This site asks a binder to cover a greasy patch of helical surface while also satisfying the arginines around it, which are long, flexible and costly to strip of water. The target is a STAS domain-containing protein from a Planctomycetaceae bacterium, and the binder is a helical miniprotein of 63 residues. All structures here are models, and every effect on binding comes from a computed assessment of the interface, not from experiment.

Target sequence: MAGLTSFQSSFLELSEEQGVTVALLTKPQLTEDENLEKFDEDLNTLVETLQVRRLVINLERLNYFTSSALGRLIALHRRIQRAGGRLVLCSAGDDIRQIFQTARLWDYFHMANSVSEAVSMLTQPQE

Starting binder: NKKLSEEIIEILLEQFIEFLEYLDENGSEEAKERYKEYLERVAKETGDKTIAFLAKVLISALN

The starting design is the first baseline. Its helix 3 lays Phe53, Leu54, Val57 and Ala61 across a target surface that includes Leu70, Ile74, Ile99 and Leu105. Its helix 1 runs from the target's loop residue Arg104 to the helical Arg78 and Arg82. All mutations are in the binder.

## Round 1: positions 21, 54, 61 and 63

Together, p.Glu21Gln, p.Leu54Met, p.Ala61Pro and p.Asn63His rank far worse than the baseline. The pose shifts, and Pro61 gives up alanine's contacts with target Gly71, Ile74 and Arg78. Gln21 moves from target Tyr108 to Arg78, and Met54 from Leu105 to Ala103 and Arg104. Proline tends to disrupt a helix, which makes it a suspect, but it is not tested alone.

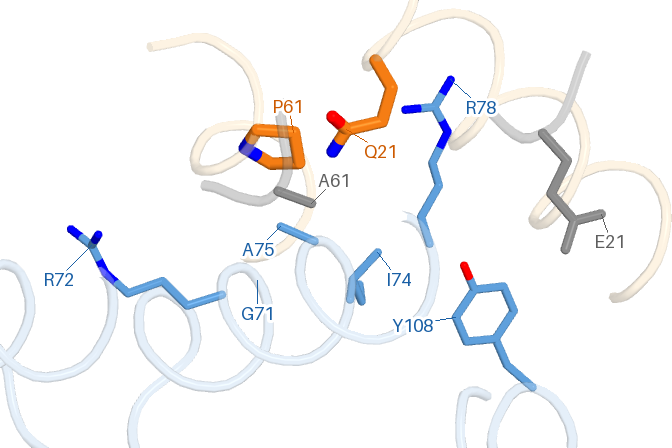
Mutations p.Ala61Pro and p.Glu21Gln near target Gly71, Ile74, Arg78 and Tyr108, with old side chains gray, new ones orange and target residues blue. Only one of the repeated predictions is pictured each time, with dashes for its possible hydrogen bonds; only those that persist from model to model count as bonds in the text.

## Round 2: position 13

With p.Leu13Lys, predicted binding is improved, and the variant becomes the baseline. Leucine only rests against target Arg104, whereas lysine keeps that contact and adds a hydrogen bond to its backbone. A long carbon chain with a polar tip seems to suit this exposed loop. Binder Glu6 and Ile9 also engage Arg104 now.

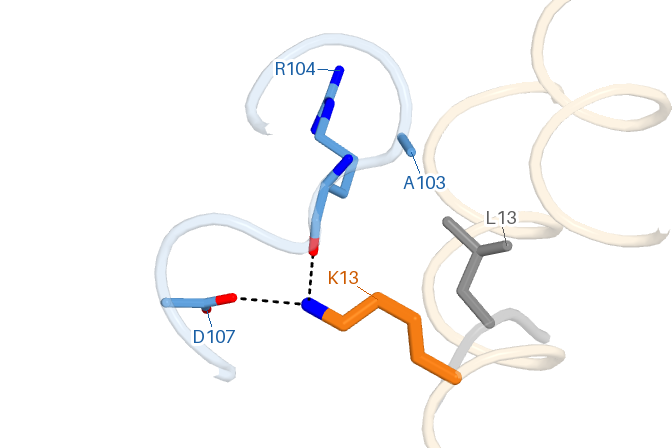
Mutation p.Leu13Lys beside target Ala103, Arg104 and Asp107, with the old binder laid onto the new pose.

## Round 3: position 63

The mutation p.Asn63Gln is predicted to be harmless but no help, so the baseline stays. A backbone hydrogen bond from the binder's last residue to target Arg72 fades to a glancing contact, suggesting that it contributes little.

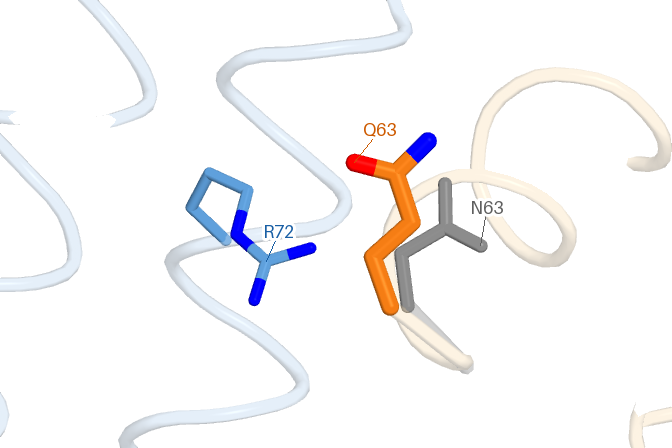
Mutation p.Asn63Gln beside target Arg72.

## Round 4: position 6

Predicted binding is essentially unchanged by p.Glu6Ile, which is not kept. The salt bridge to target Arg104 disappears, but binder Glu10, a helical turn away, forms one instead and may compensate.

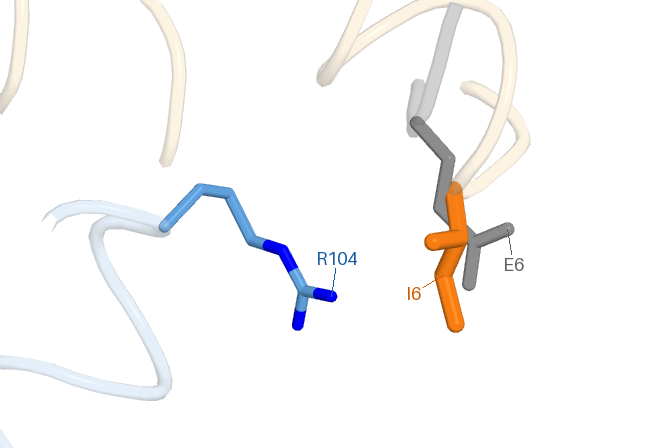
Mutation p.Glu6Ile beside target Arg104.

## Round 5: positions 6, 13 and 63

The combination of p.Glu6Asn, p.Lys13Glu and p.Asn63Tyr is predicted to be very damaging. Asn6 loses the salt bridge to target Arg104, and Glu13 keeps a backbone hydrogen bond but no longer lies against that residue. Tyr63 merely grazes target Arg79. Since positions 6 and 63 have each tolerated another substitution, suspicion falls on the charge reversal at 13, without proof.

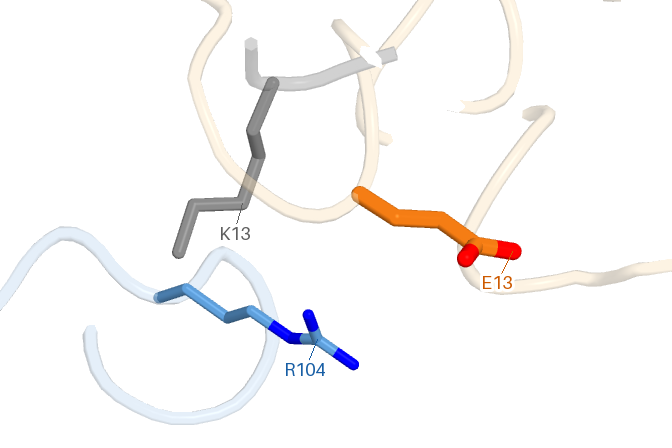
Mutation p.Lys13Glu beside target Arg104, with the old binder laid onto the new pose.

## Round 6: positions 6, 10, 53 and 63

Predicted binding is greatly reduced by p.Glu6Asn, p.Glu10Gln, p.Phe53Leu and p.Asn63Asp. Phe53, on helix 3, reaches target Thr66, Ser67, Ile99 and Ala103, while the smaller leucine meets only Thr102 and Ala103. Both acids near target Arg104 are also neutralized, although Asn6 still hydrogen bonds to it. Either loss could matter.

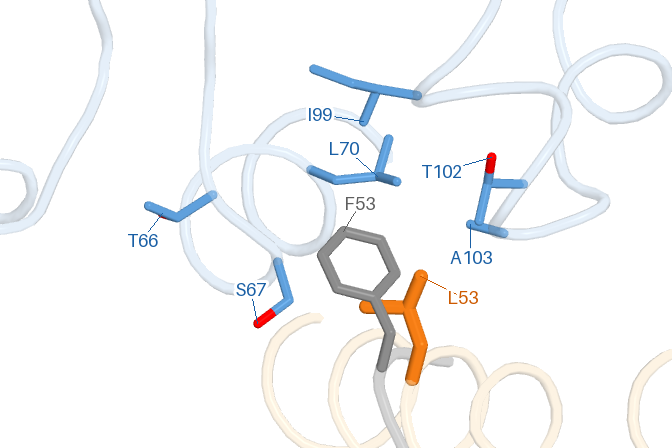
Mutation p.Phe53Leu among target Thr66, Ser67, Leu70, Ile99, Thr102 and Ala103.

## Round 7: position 53

On its own, p.Phe53Ala ranks far worse. The complex can no longer be modelled reliably, so there are no new contacts to read. A methyl group cannot fill the ring's space between target Thr66, Ser67, Ile99 and Ala103, and the likely inference is that this ring anchors the binder.

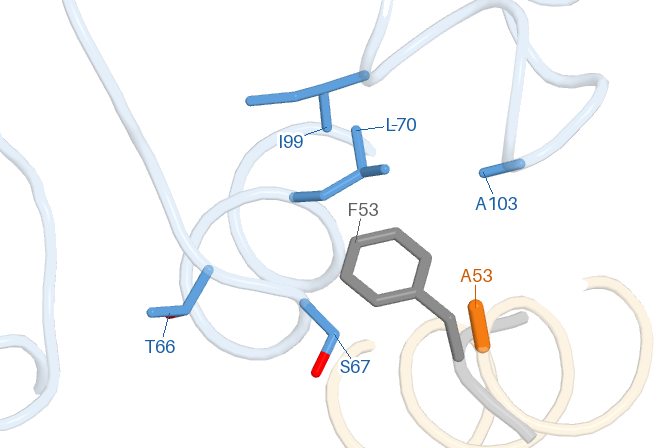
Mutation p.Phe53Ala with target Thr66, Ser67, Leu70, Ile99 and Ala103.

## Round 8: position 23

The mutation p.Leu23Asp is predicted to be advantageous and is carried forward. On helix 1, leucine only brushes target Arg78, but aspartate forms a salt bridge with it, alongside binder Asp24. An acid appears to make better use of this positively charged edge. Elsewhere, binder Glu10 pairs with target Arg104, and Phe53 touches target Leu70.

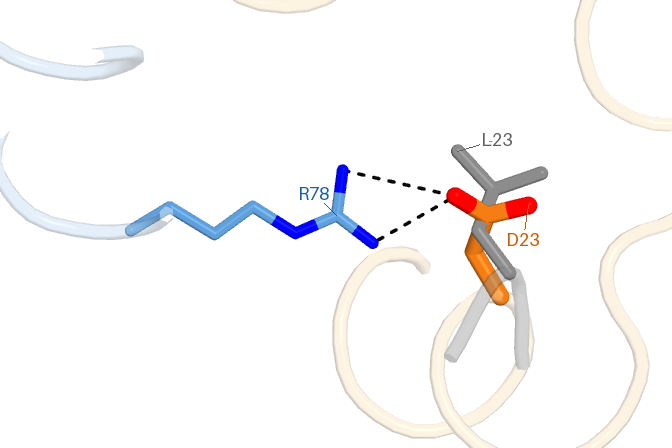
Mutation p.Leu23Asp beside target Arg78.

## Round 9: positions 9, 13, 23 and 50

Combining p.Ile9Glu, p.Lys13Leu, p.Asp23Ile and p.Thr50Glu is predicted to impair binding severely. The binder docks differently, with Glu9 bridging to target Arg78 and Arg82, and Glu50 to Arg78. Ile23 makes no lasting contact. Leu13 sits by target Ala75 and Arg78, abandoning lysine's hold on Arg104 and its salt bridge to Asp107. The new salt bridges apparently cannot make up for the original arrangement.

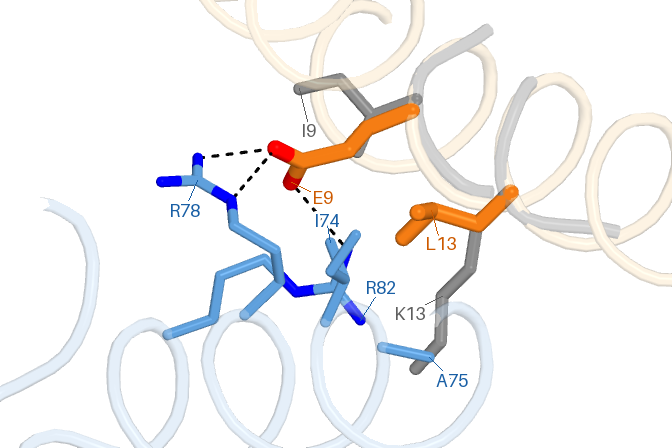
Mutations p.Lys13Leu and p.Ile9Glu near target Ile74, Ala75, Arg78 and Arg82, with the old binder laid onto the new pose.

## Round 10: positions 9, 56, 60 and 63

A variant with p.Ile9Gln, p.Lys56Leu, p.Ser60Gln and p.Asn63Arg ranks far below the baseline, and its placement on the target is uncertain. Binder Ser60 fits closely against target Ser68 and Gly71, where glutamine may be too long. Arg63 could also be repelled by target Arg72. Neither idea can be checked without a dependable model.

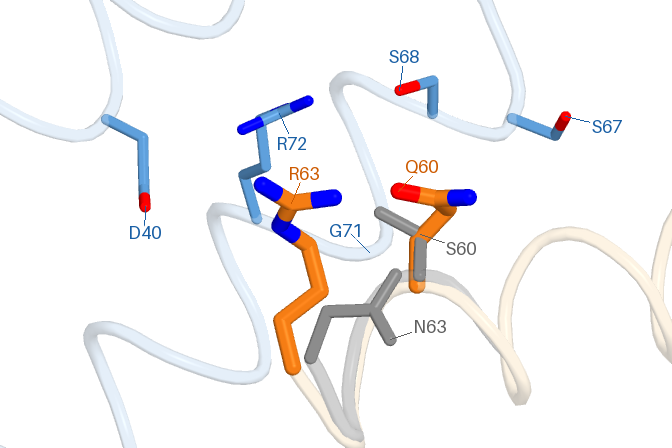
Mutations p.Ser60Gln and p.Asn63Arg near target Ser67, Ser68, Gly71 and Arg72.

## Round 11: position 24

The single mutation p.Asp24Gly is predicted to be very harmful. Aspartate bridges target Arg78 and Arg82, which glycine hardly reaches. Salt bridges from binder Glu10, Lys13 and Asp23 vanish too. This suggests that Asp24 helps seat all of helix 1, though glycine may also loosen the helix itself.

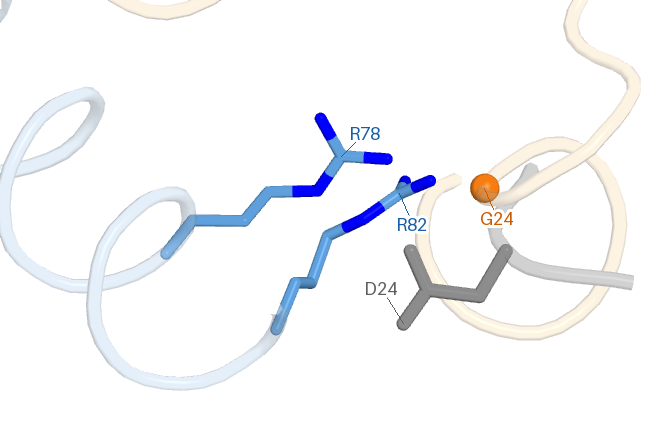
Mutation p.Asp24Gly facing target Arg78 and Arg82.

## Round 12: positions 13, 50, 53 and 57

With p.Lys13Leu, p.Thr50Lys, p.Phe53Lys and p.Val57Asp, predicted binding is sharply reduced, and no trustworthy docking emerges. Charges replace the binder residues that cover target Leu70 and Ile99, where burying them would probably be costly. Lysine's contacts from position 13 are also removed, so the blame cannot be apportioned.

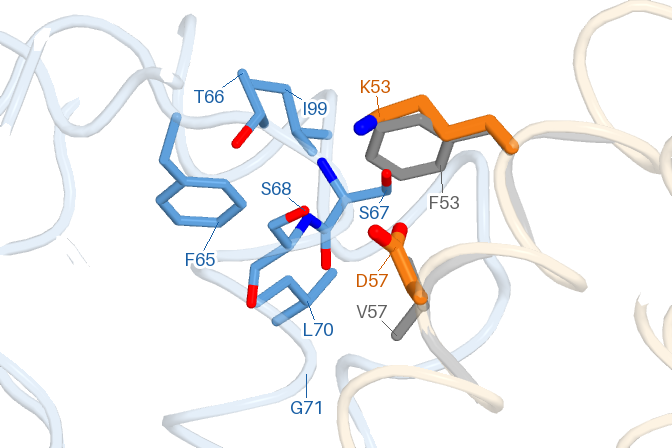
Mutations p.Phe53Lys and p.Val57Asp near target Thr66, Ser67, Leu70 and Ile99, with the variant laid onto the earlier design's pose.

## Round 13: position 6

The mutation p.Glu6Ala is predicted to be tolerated, with no gain, and the baseline stands. Alanine is too short to do more than skim target Arg104. As in round 4, the salt bridge from position 6 looks dispensable, perhaps because binder Glu10 is available.

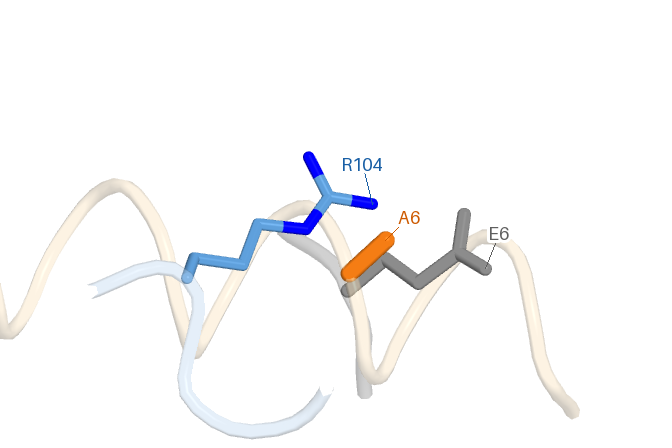
Mutation p.Glu6Ala beside target Arg104.

## Round 14: position 53

By itself, p.Phe53Asn is predicted to be highly damaging. Asparagine hydrogen bonds to target Ser67 but gives up the ring's packing with Thr66, Leu70, Ile99 and Ala103. A polar contact seems a poor exchange for filling this largely nonpolar space.

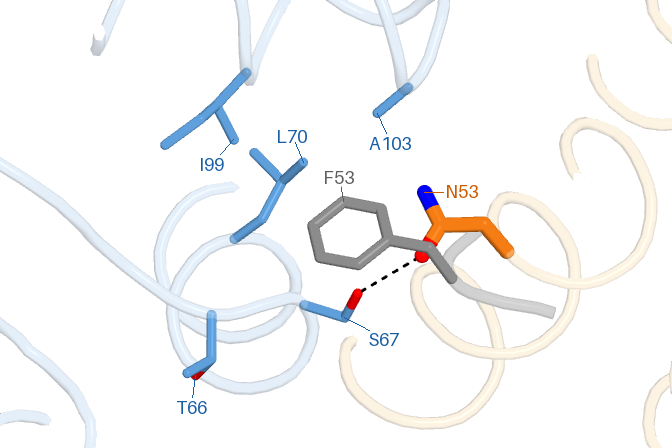
Mutation p.Phe53Asn among target Thr66, Ser67, Leu70, Ile99 and Ala103.

## Round 15: positions 44, 57 and 60

Together, p.Lys44Arg, p.Val57Ala and p.Ser60Thr rank better and give a new baseline. Ala57 still touches target Ser67 and Leu70, and Thr60 stays against Ser68 and Gly71, though without serine's hydrogen bonds. Position 44, on helix 2, remains off the interface. Binder Ile9 gains contact with target Ala103, and Ile17 with Tyr108. The helices may settle more comfortably, but the contacts do not single out a cause.

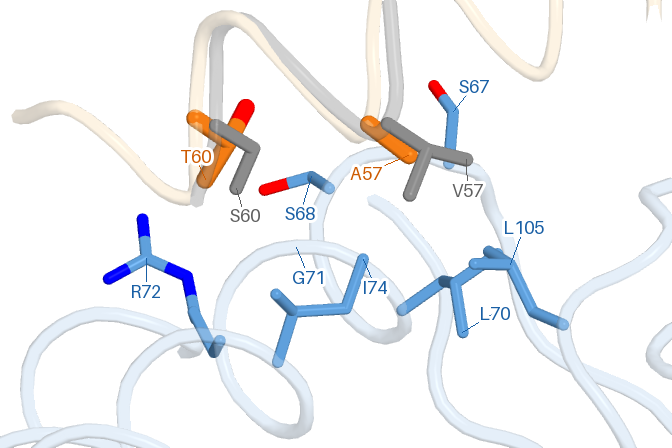
Mutations p.Ser60Thr and p.Val57Ala near target Ser67, Ser68, Leu70 and Gly71.

## Round 16: positions 35, 40 and 52

After p.Tyr35Phe, p.Glu40Arg and p.Ala52Thr, predicted binding is about the same, and the set is not adopted. None of these binder positions holds a contact with the target before or after, which fits the neutral result.

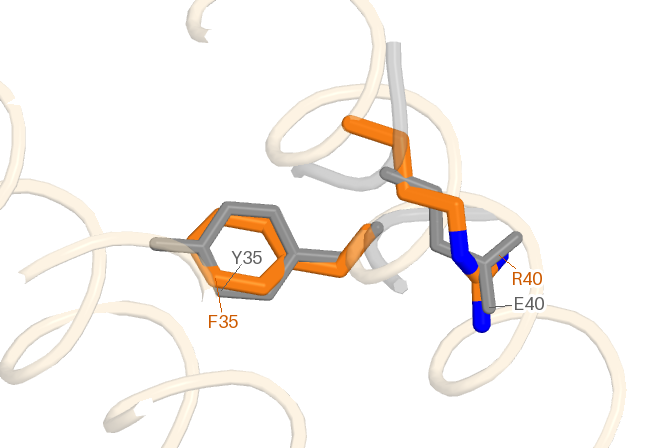
Mutations p.Tyr35Phe and p.Glu40Arg, with no target residue near enough to draw.

## Round 17: positions 6, 9, 40 and 50

The set p.Glu6Ile, p.Ile9Leu, p.Glu40Arg and p.Thr50Asp is predicted to improve binding and becomes the baseline. Ile6 and Leu9 both lie against target Arg104, plausibly covering its hydrocarbon stem, and binder Lys13 gains contact with target Leu105. Asp50 touches target Thr102 as threonine did, while Arg40 stays clear of the target. Ile6 and Arg40 each appeared in a neutral round, but in other backgrounds, so no mutation can claim the gain.

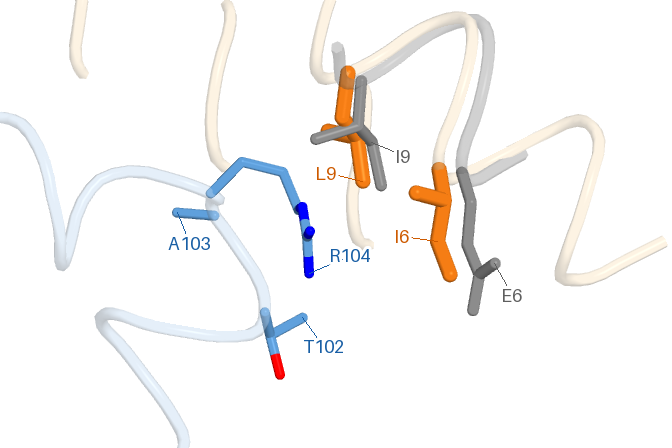
Mutations p.Ile9Leu and p.Glu6Ile beside target Thr102, Ala103 and Arg104.

## Round 18: positions 6, 16, 53 and 58

The variant carrying p.Ile6Leu, p.Phe16Tyr, p.Phe53Tyr and p.Leu58Gln ranks much worse and is dropped. Tyr53 keeps the ring's contacts and even adds hydrogen bonds to the backbone of target Phe65 and Thr66. Leu6 still meets target Arg104 and Tyr16 still meets Ile74, while Gln58 loses a faint contact with Ile74. These modest changes do not explain the drop, though new polar groups in nonpolar surroundings may carry a cost.

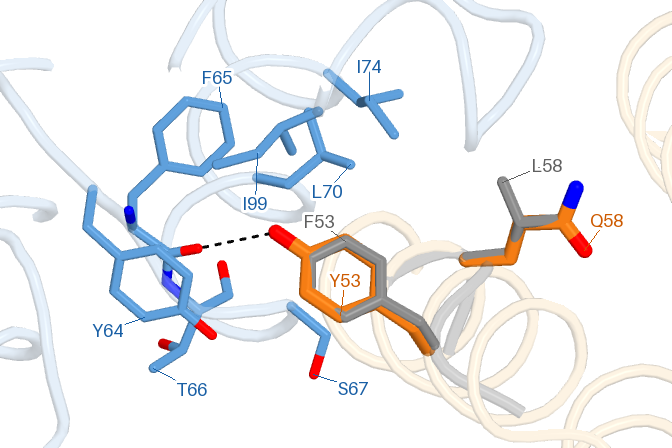
Mutations p.Phe53Tyr and p.Leu58Gln near target Phe65, Thr66, Leu70, Ile74 and Ile99.

## What the target asks of a binder

The best design comes from round 17. It ranks far better than the start, and its interface is modelled with confidence. It carries p.Glu6Ile, p.Ile9Leu, p.Leu13Lys, p.Leu23Asp, p.Glu40Arg, p.Lys44Arg, p.Thr50Asp, p.Val57Ala and p.Ser60Thr.

Final binder: NKKLSIEILEILKEQFIEFLEYDDENGSEEAKERYKEYLRRVARETGDKDIAFLAKALITALN

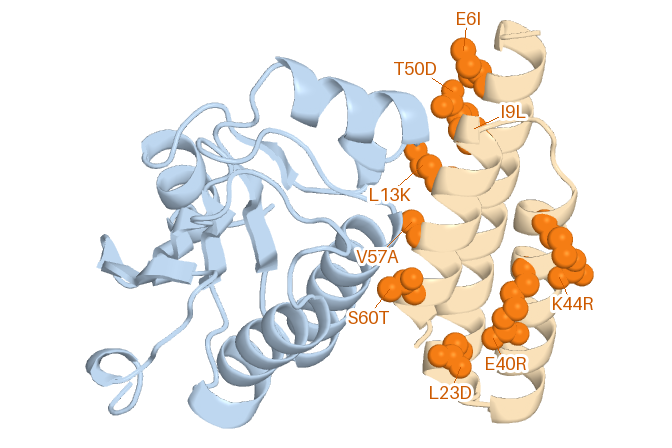
The final complex, with the target pale blue, the binder pale orange and side chains that differ from the start as orange spheres.

The predictions favor phenylalanine at binder position 53, against target Thr66, Ser67, Leu70 and Ile99. Every variant replacing it ranks far worse, although only alanine and asparagine are tested alone. Further along helix 3, Leu54 covers target Leu105, and the compact Ala57, Thr60 and Ala61 fit the helix running from target Ser67 to Ile74.

On helix 1, the predictions favor acids at 23 and 24, facing target Arg78 and Arg82, and lysine at 13 to reach the backbone of target Arg104. Binder Glu10 pairs with that arginine's charge, while nonpolar residues at 6 and 9 can lie beside it. Position 6 is forgiving, and the changes tried on helix 2 make no target contact.

The clearest things to avoid are a small or polar residue at 53 and glycine in place of Asp24. Charge at 53 or 57, a long side chain at 60 and proline at 61 are also suspect, though the evidence comes only from combined mutations.